# Fitting a minibinder to a streptococcal transposase

A methionine sits in the middle of this binding site, on a helical surface lined with tyrosines, leucines and positively charged side chains. The target is a Streptococcus transposase, possibly just one domain of it, and the binder is a 64-residue protein with three helices. All structures and binding outcomes here come from a model, and none has been measured.

Target sequence: MNSPITSIPGIGSRLGAIILAEIKTIHNFKNPNQLQAFAGLDPAIYQSGQMDNTGHMVKRGSSYLRYALIQAAKLISMYSPHFKAYLRLKISQGKHYNVAVTLVAKKLIRIIYHLLKNNQTFDEAKLR

Starting binder: MYTAEEKAEIRLRALDALDKAKERGDERAIRLLREAAEAIEDSSGEDRSKYLRLRMRLADEVLR

Structure prediction before any mutation:
Amino acid sequence: MNSPITSIPGIGSRLGAIILAEIKTIHNFKNPNQLQAFAGLDPAIYQSGQMDNTGHMVKRGSSYLRYALIQAAKLISMYSPHFKAYLRLKISQGKHYNVAVTLVAKKLIRIIYHLLKNNQTFDEAKLR
Amino acid sequence: MYTAEEKAEIRLRALDALDKAKERGDERAIRLLREAAEAIEDSSGEDRSKYLRLRMRLADEVLR
Repeated sequence: MNSPITSIPGIGSRLGAIILAEIKTIHNFKNPNQLQAFAGLDPAIYQSGQMDNTGHMVKRGSSYLRYALIQAAKLISMYSPHFKAYLRLKISQGKHYNVAVTLVAKKLIRIIYHLLKNNQTFDEAKLR
Repeated sequence: MYTAEEKAEIRLRALDALDKAKERGDERAIRLLREAAEAIEDSSGEDRSKYLRLRMRLADEVLR
């Protein structure tokens, strides 16, 4: 695996391969919000309640991306002081662990967008 | 088998253990805590339960 996103601590070859396969090319996405929505990390999408388009019983492809991002979010908290602090902040605000992890995943996919778009490696010192 | 709440508690306790290991410069404990986290997220079923128990024991030892 030779992608910028495997420089992110917690994203190895397995999770990286899933993420890249679901994205295909970062140029499919106009901005980070579109990628976040595609990953199912926008509450409005998961609350839609409507059937998938014409297929009715069709499984959504973005669920694989969401799954991989949730797993990566759990792992990055063990490596990145910034993400650990962010997760703990959300817990201290009363969020359930699973909600806090989803919020970490939302922050993470936006970073993934930036790294893929600009072909840059992860840099802990640049996190805000 | 762990409930969702027990799994969350194990993960949060492991973060506390990581903080203590970093505070005292215990590089071996840091490595083991991170490896256990990787094993849990790469596993499923009965193997995941084994790794969760290992992570909990490791965290308890560090937090002793």

That methionine is the target's M78. The binder's first helix runs past it toward target residues K84, R88 and Y97, while its second helix lies against L75 and Y79 and reaches R14. Each step makes a mutation in the binder and compares the result with the incumbent, the best design so far.

## Step 1: L15F

Scoring L15F suggests poorer predicted binding, so the starting design stays. Binder L15, in the first helix, rests against the target's S77, M78 and K84, and its backbone hydrogen-bonds to R88. With phenylalanine, the model cannot place the binder reliably. A rigid ring may be too bulky for the space leucine fills.

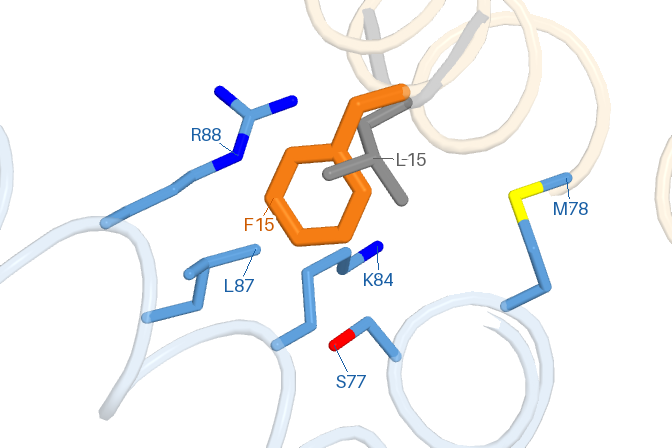
L15F overlaid on the earlier pose, with the old side chain gray, the new one orange, and target residues S77, M78, K84, L87 and R88 blue. Dashes in these pictures mark polar contacts in a single prediction; a bond that most other predictions lack is treated as absent in the text.

## Step 2: A37M

A37M is likely a setback in the model and is dropped. Binder A37, in the second helix, touches the target's M78 with only a methyl group. The mutant has no dependable pose. Methionine is hydrophobic too, but its length probably leaves too little room for M78.

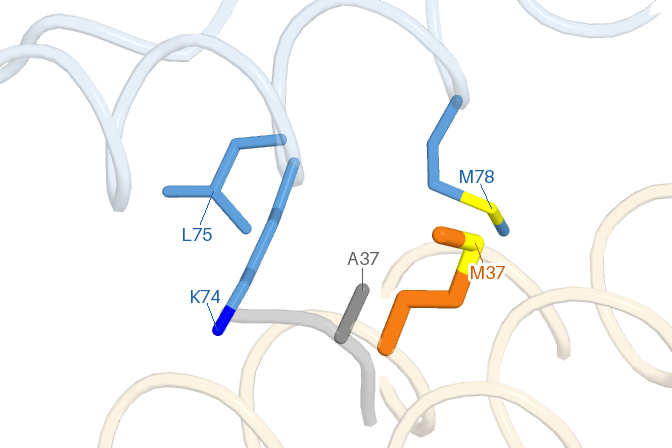
A37M overlaid on the earlier pose, beside target K74, L75 and M78.

## Step 3: R55F

My guess from the model is that R55F strengthens binding greatly, and it becomes the incumbent. Arginine at this third-helix position only grazes the target's M78, whereas phenylalanine packs against it. Aromatic rings pair well with methionine's polarizable, sulfur-containing side chain. Removing a positive charge near a basic surface may also help.

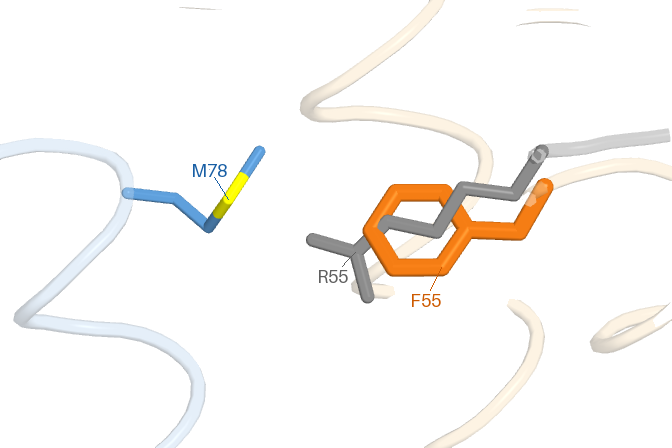
R55F and target M78.

## Step 4: L15I

Scoring L15I suggests much poorer predicted binding, and leucine stays. Isoleucine still touches the target's M78 and K84, but the backbone hydrogen bond to R88 disappears. Binder R34 also loses its packing and hydrogen bond with M78. Meanwhile, binder D19 settles against K84, and binder R48 approaches the like-charged K74. Isoleucine branches closer to the backbone than leucine, which may shift how the whole binder sits.

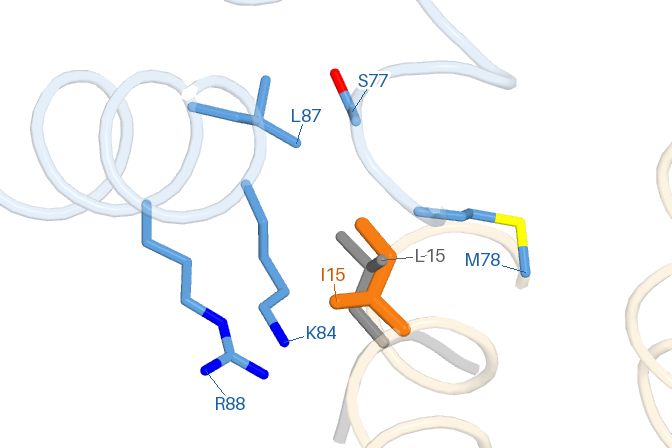
L15I among target S77, M78, K84, L87 and R88.

## Step 5: E41R

E41R is likely a large setback for predicted binding and is discarded. Binder E41, in the second helix, lies against the target's Q71 and L75, with a backbone hydrogen bond to R14. With arginine, the pose becomes uncertain. A long, positive side chain is plausibly unwelcome near the target's own R14 and K74.

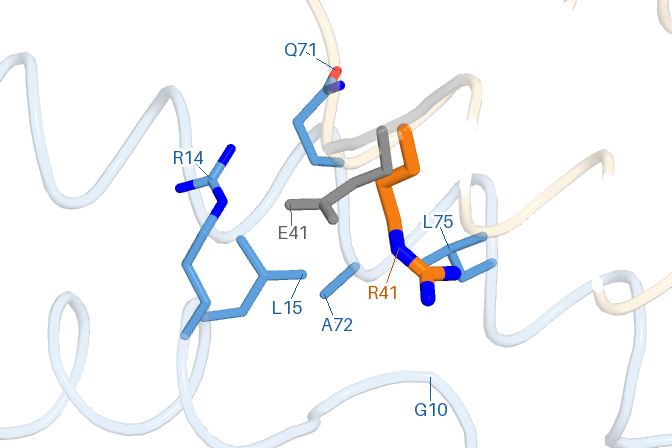
E41R overlaid on the earlier pose, near target R14, L15, Q71 and L75.

## Step 6: R34G

Going by the model, I expect R34G to weaken binding sharply, so the incumbent holds. Binder R34, in the second helix, hydrogen-bonds to the backbone of target M78 and lies along M78 and Y79. The glycine variant yields no trustworthy pose. It has no side chain to make those contacts, and its flexibility may also loosen the helix.

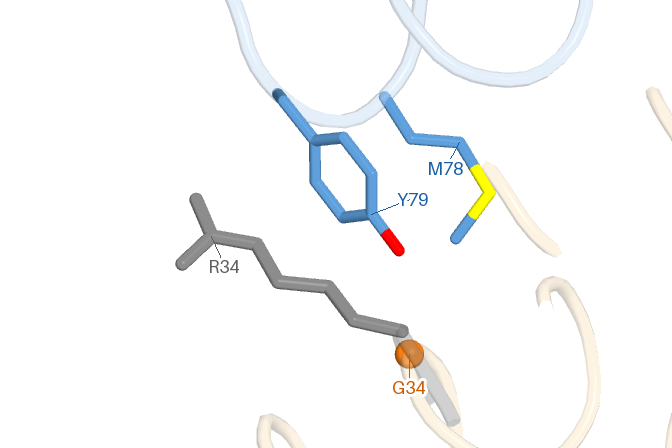
R34G beside target M78 and Y79.

## Step 7: M56A

Scoring M56A suggests better predicted binding, and it joins R55F in the incumbent. Neither methionine nor alanine at this third-helix position keeps a steady contact with the target, so the contacts do not explain the gain. Alanine favors helices and might help position the neighboring F55, but that is speculation.

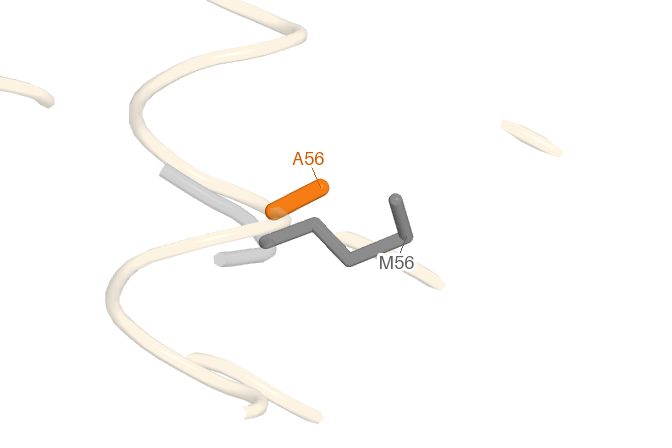
M56A, with no target residue close enough to be drawn.

## Step 8: A8L

A8L is likely a major setback in the model and is not kept. Binder A8, early in the first helix, sits against the target's Y97. With leucine, the model finds no convincing placement. As at position 37, alanine seems to suit a close approach that a larger side chain would obstruct.

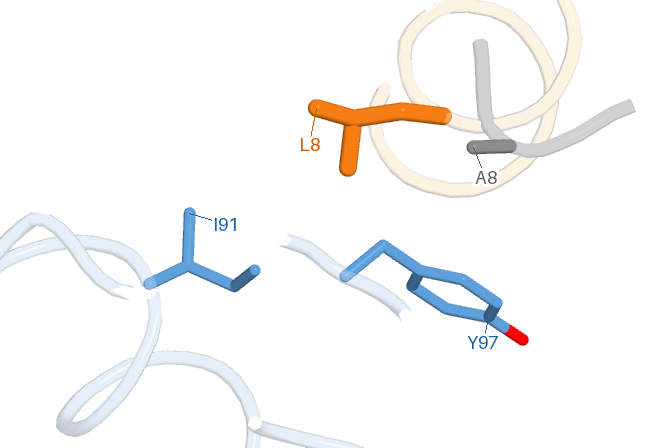
A8L beside target I91 and Y97.

## Step 9: L15I

With M56A now present, my guess from the model is that L15I weakens binding, and leucine again stays. Leucine touches the target's S77 and K84 here, and isoleucine touches these and M78. Binder D19 gains packing on K84, and binder K22 moves away from that like charge. Yet the backbone hydrogen bond to R88 and binder R34's hold on M78 vanish, as in step 4. These repeated losses seem to outweigh the gains.

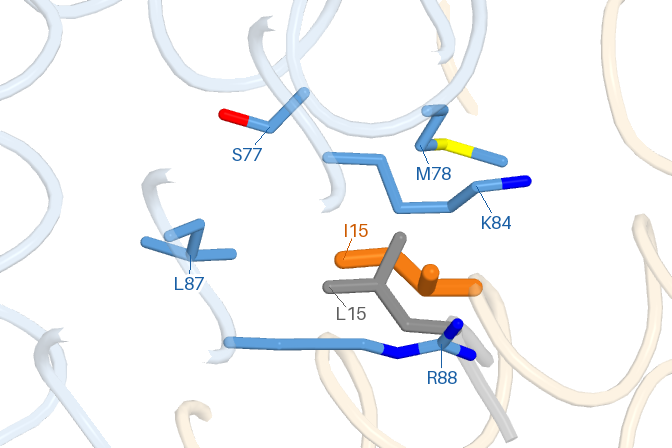
L15I in the M56A-containing binder, among target S77, M78, K84, L87 and R88.

## Step 10: E41L

Scoring E41L suggests essentially unchanged predicted binding, so the incumbent keeps glutamate. Leucine gives up the hydrogen bonds to target R14 and Q71, preserves the packing on Q71 and L75, and reaches the target's own L15. Hydrophobic contact may compensate for the lost polar interactions. Together with step 5, this suggests that position 41 can do without a negative charge but tolerates a positive one poorly.

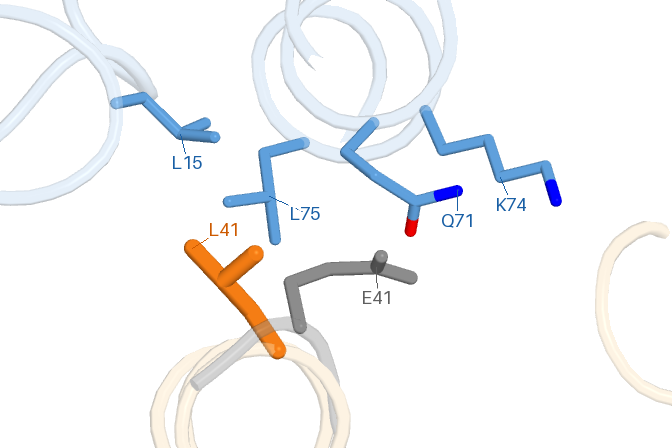
E41L among target L15, Q71, K74 and L75.

## Step 11: D42A

D42A is likely an improvement in predicted binding and is carried forward. In the starting design, binder D42 on the second helix forms a salt bridge with target R14, but in the incumbent it only brushes that residue, as does alanine. After the mutation, binder E41 packs against the target's K74, and binder R48 comes near the same lysine. Aspartate is a poor helix former, so trading an underused charge for alanine may steady this stretch.

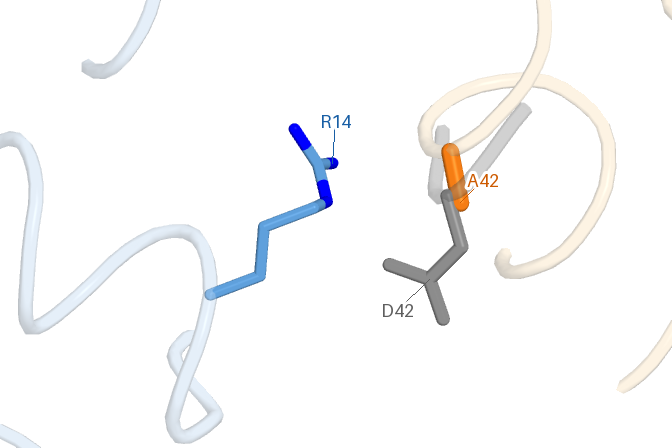
D42A and target R14.

## Step 12: D16P

I expect from the model that D16P weakens binding severely, and it is rejected. Binder D16 forms a salt bridge with target R88, while the proline variant cannot be placed with confidence. Proline removes the charge and also lacks the backbone NH needed in the middle of the first helix. This step cannot separate those effects.

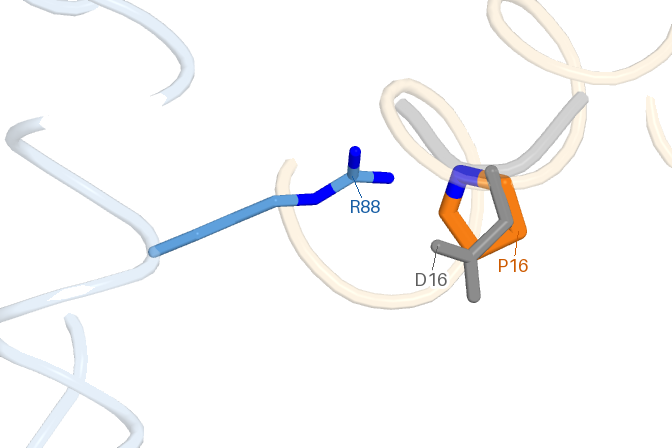
D16P overlaid on the earlier pose, beside target R88.

## Step 13: L18N

Scoring L18N suggests far poorer predicted binding, so leucine remains. Both side chains at this first-helix position touch the target's M78. With asparagine, however, binder L15 loses contact with S77, and binder R34 loses its packing and hydrogen bond with M78. A short, polar amide is probably a poor partner for methionine, and the disturbance appears to spread to its neighbors.

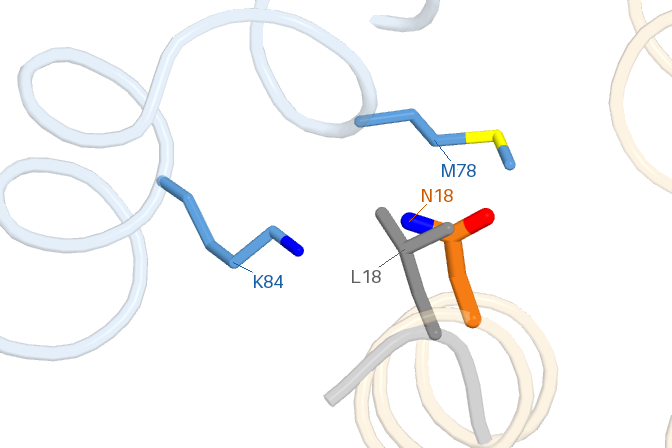
L18N beside target M78 and K84.

## Step 14: R48Q

R48Q is likely a wash for predicted binding, and the incumbent is unchanged. Binder R48, in the third helix, sits near the target's positive K74, while glutamine makes no lasting target contact. Removing a like-charge pairing looks attractive, but any repulsion here seems small, perhaps because both flexible side chains can turn toward water.

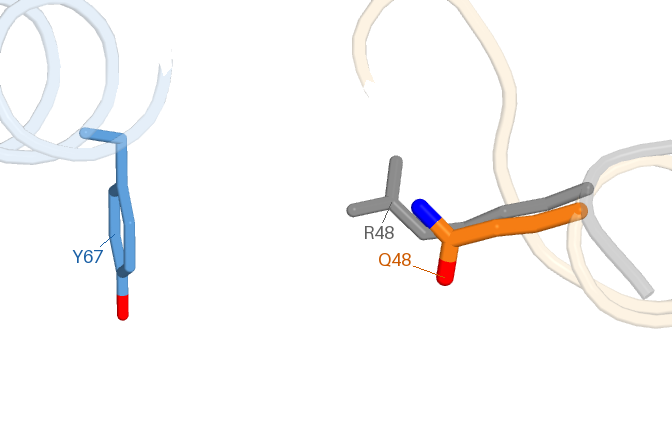
R48Q near target Y67.

## Step 15: L12Y

My reading of the model is that L12Y weakens binding a great deal, so it is set aside. Binder L12, in the first helix, nestles against the target's I91 and Y97. Tyrosine leaves the pose unresolved. Its larger ring and polar hydroxyl probably fit this hydrophobic patch less well than leucine does.

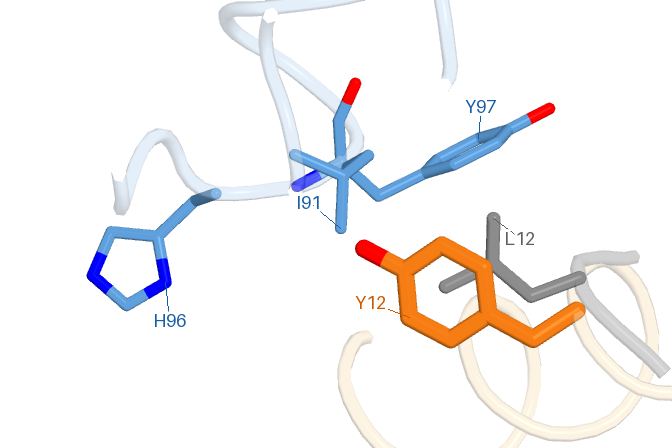
L12Y overlaid on the earlier pose, beside target I91, H96 and Y97.

## Step 16: D19E

Scoring D19E suggests much poorer predicted binding, and aspartate stays. Binder D19, in the first helix, forms salt bridges with the target's K84 and R88. Glutamate keeps the bridge to K84 but loses R88, and binder R48 moves away from K74. The charge is identical, so the extra methylene probably carries the carboxylate beyond the spot where it can serve both partners.

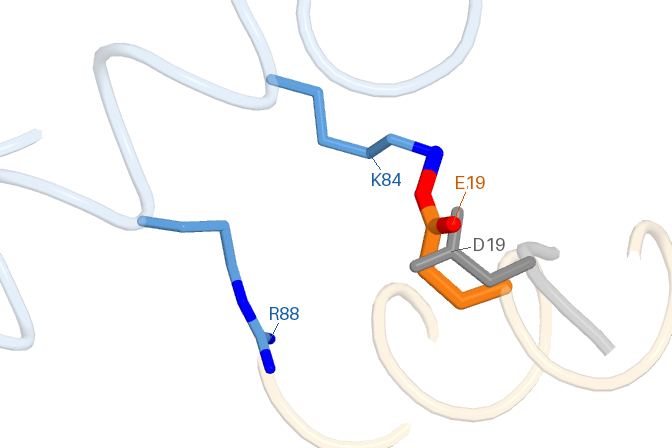
D19E with target K84 and R88.

## Step 17: F55V

F55V is likely a setback in the model, and phenylalanine is retained. Binder F55 lies against the target's M78, whereas valine has no steady target contact. Binder R48 also drifts from K74. Valine is uncharged and hydrophobic but apparently too short, which suggests that reaching M78 accounts for at least part of the gain in step 3.

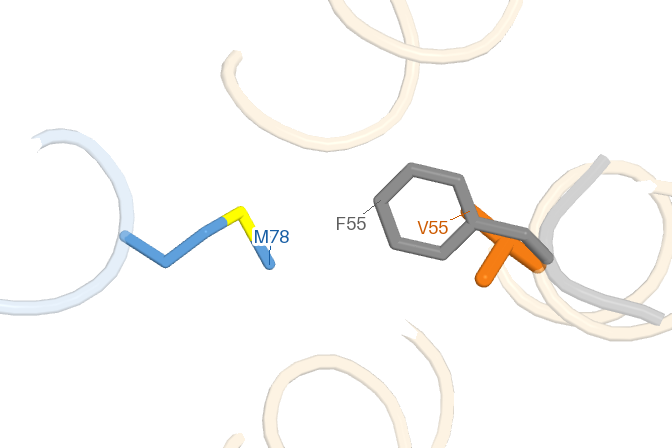
F55V and target M78.

## The final design

The best design carries D42A+R55F+M56A. It is predicted to bind far better than the starting binder, and its modelled interface is confident.

Final binder: MYTAEEKAEIRLRALDALDKAKERGDERAIRLLREAAEAIEASSGEDRSKYLRLFARLADEVLR

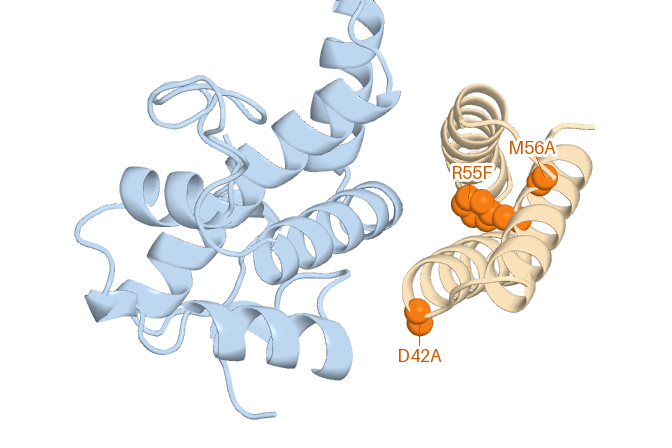
The whole final complex, with the target pale blue, the binder pale orange, and the side chains that differ from the start as orange spheres.

## What this target wants

The predictions favor surrounding the target's M78 with well-fitted side chains from all three binder helices: leucines at 15 and 18, a small alanine at 37, and an aromatic ring at 55. Binder R34 completes the arrangement by hydrogen-bonding to the M78 backbone and packing on Y79. At the target's I91 and Y97, the preferred pairing is the binder's small A8 and aliphatic L12.

The target's K84 and R88 are met by binder aspartates 16 and 19, with the shorter acid preferred at 19. Binder position 41 accepts glutamate or leucine, and position 48 arginine or glutamine. Alanine is favored at 42 and 56, though neither makes a substantial target contact. Binder R11, E38 and K22 also lie at the interface but remain untested.

The predictions argue against extra bulk at binder positions 8, 12, 15 and 37, isoleucine at 15, a polar amide at 18, arginine at 41, and a short side chain at 55. Proline at 16 and glycine at 34 are also disfavored, each removing a polar contact while putting a helix at risk.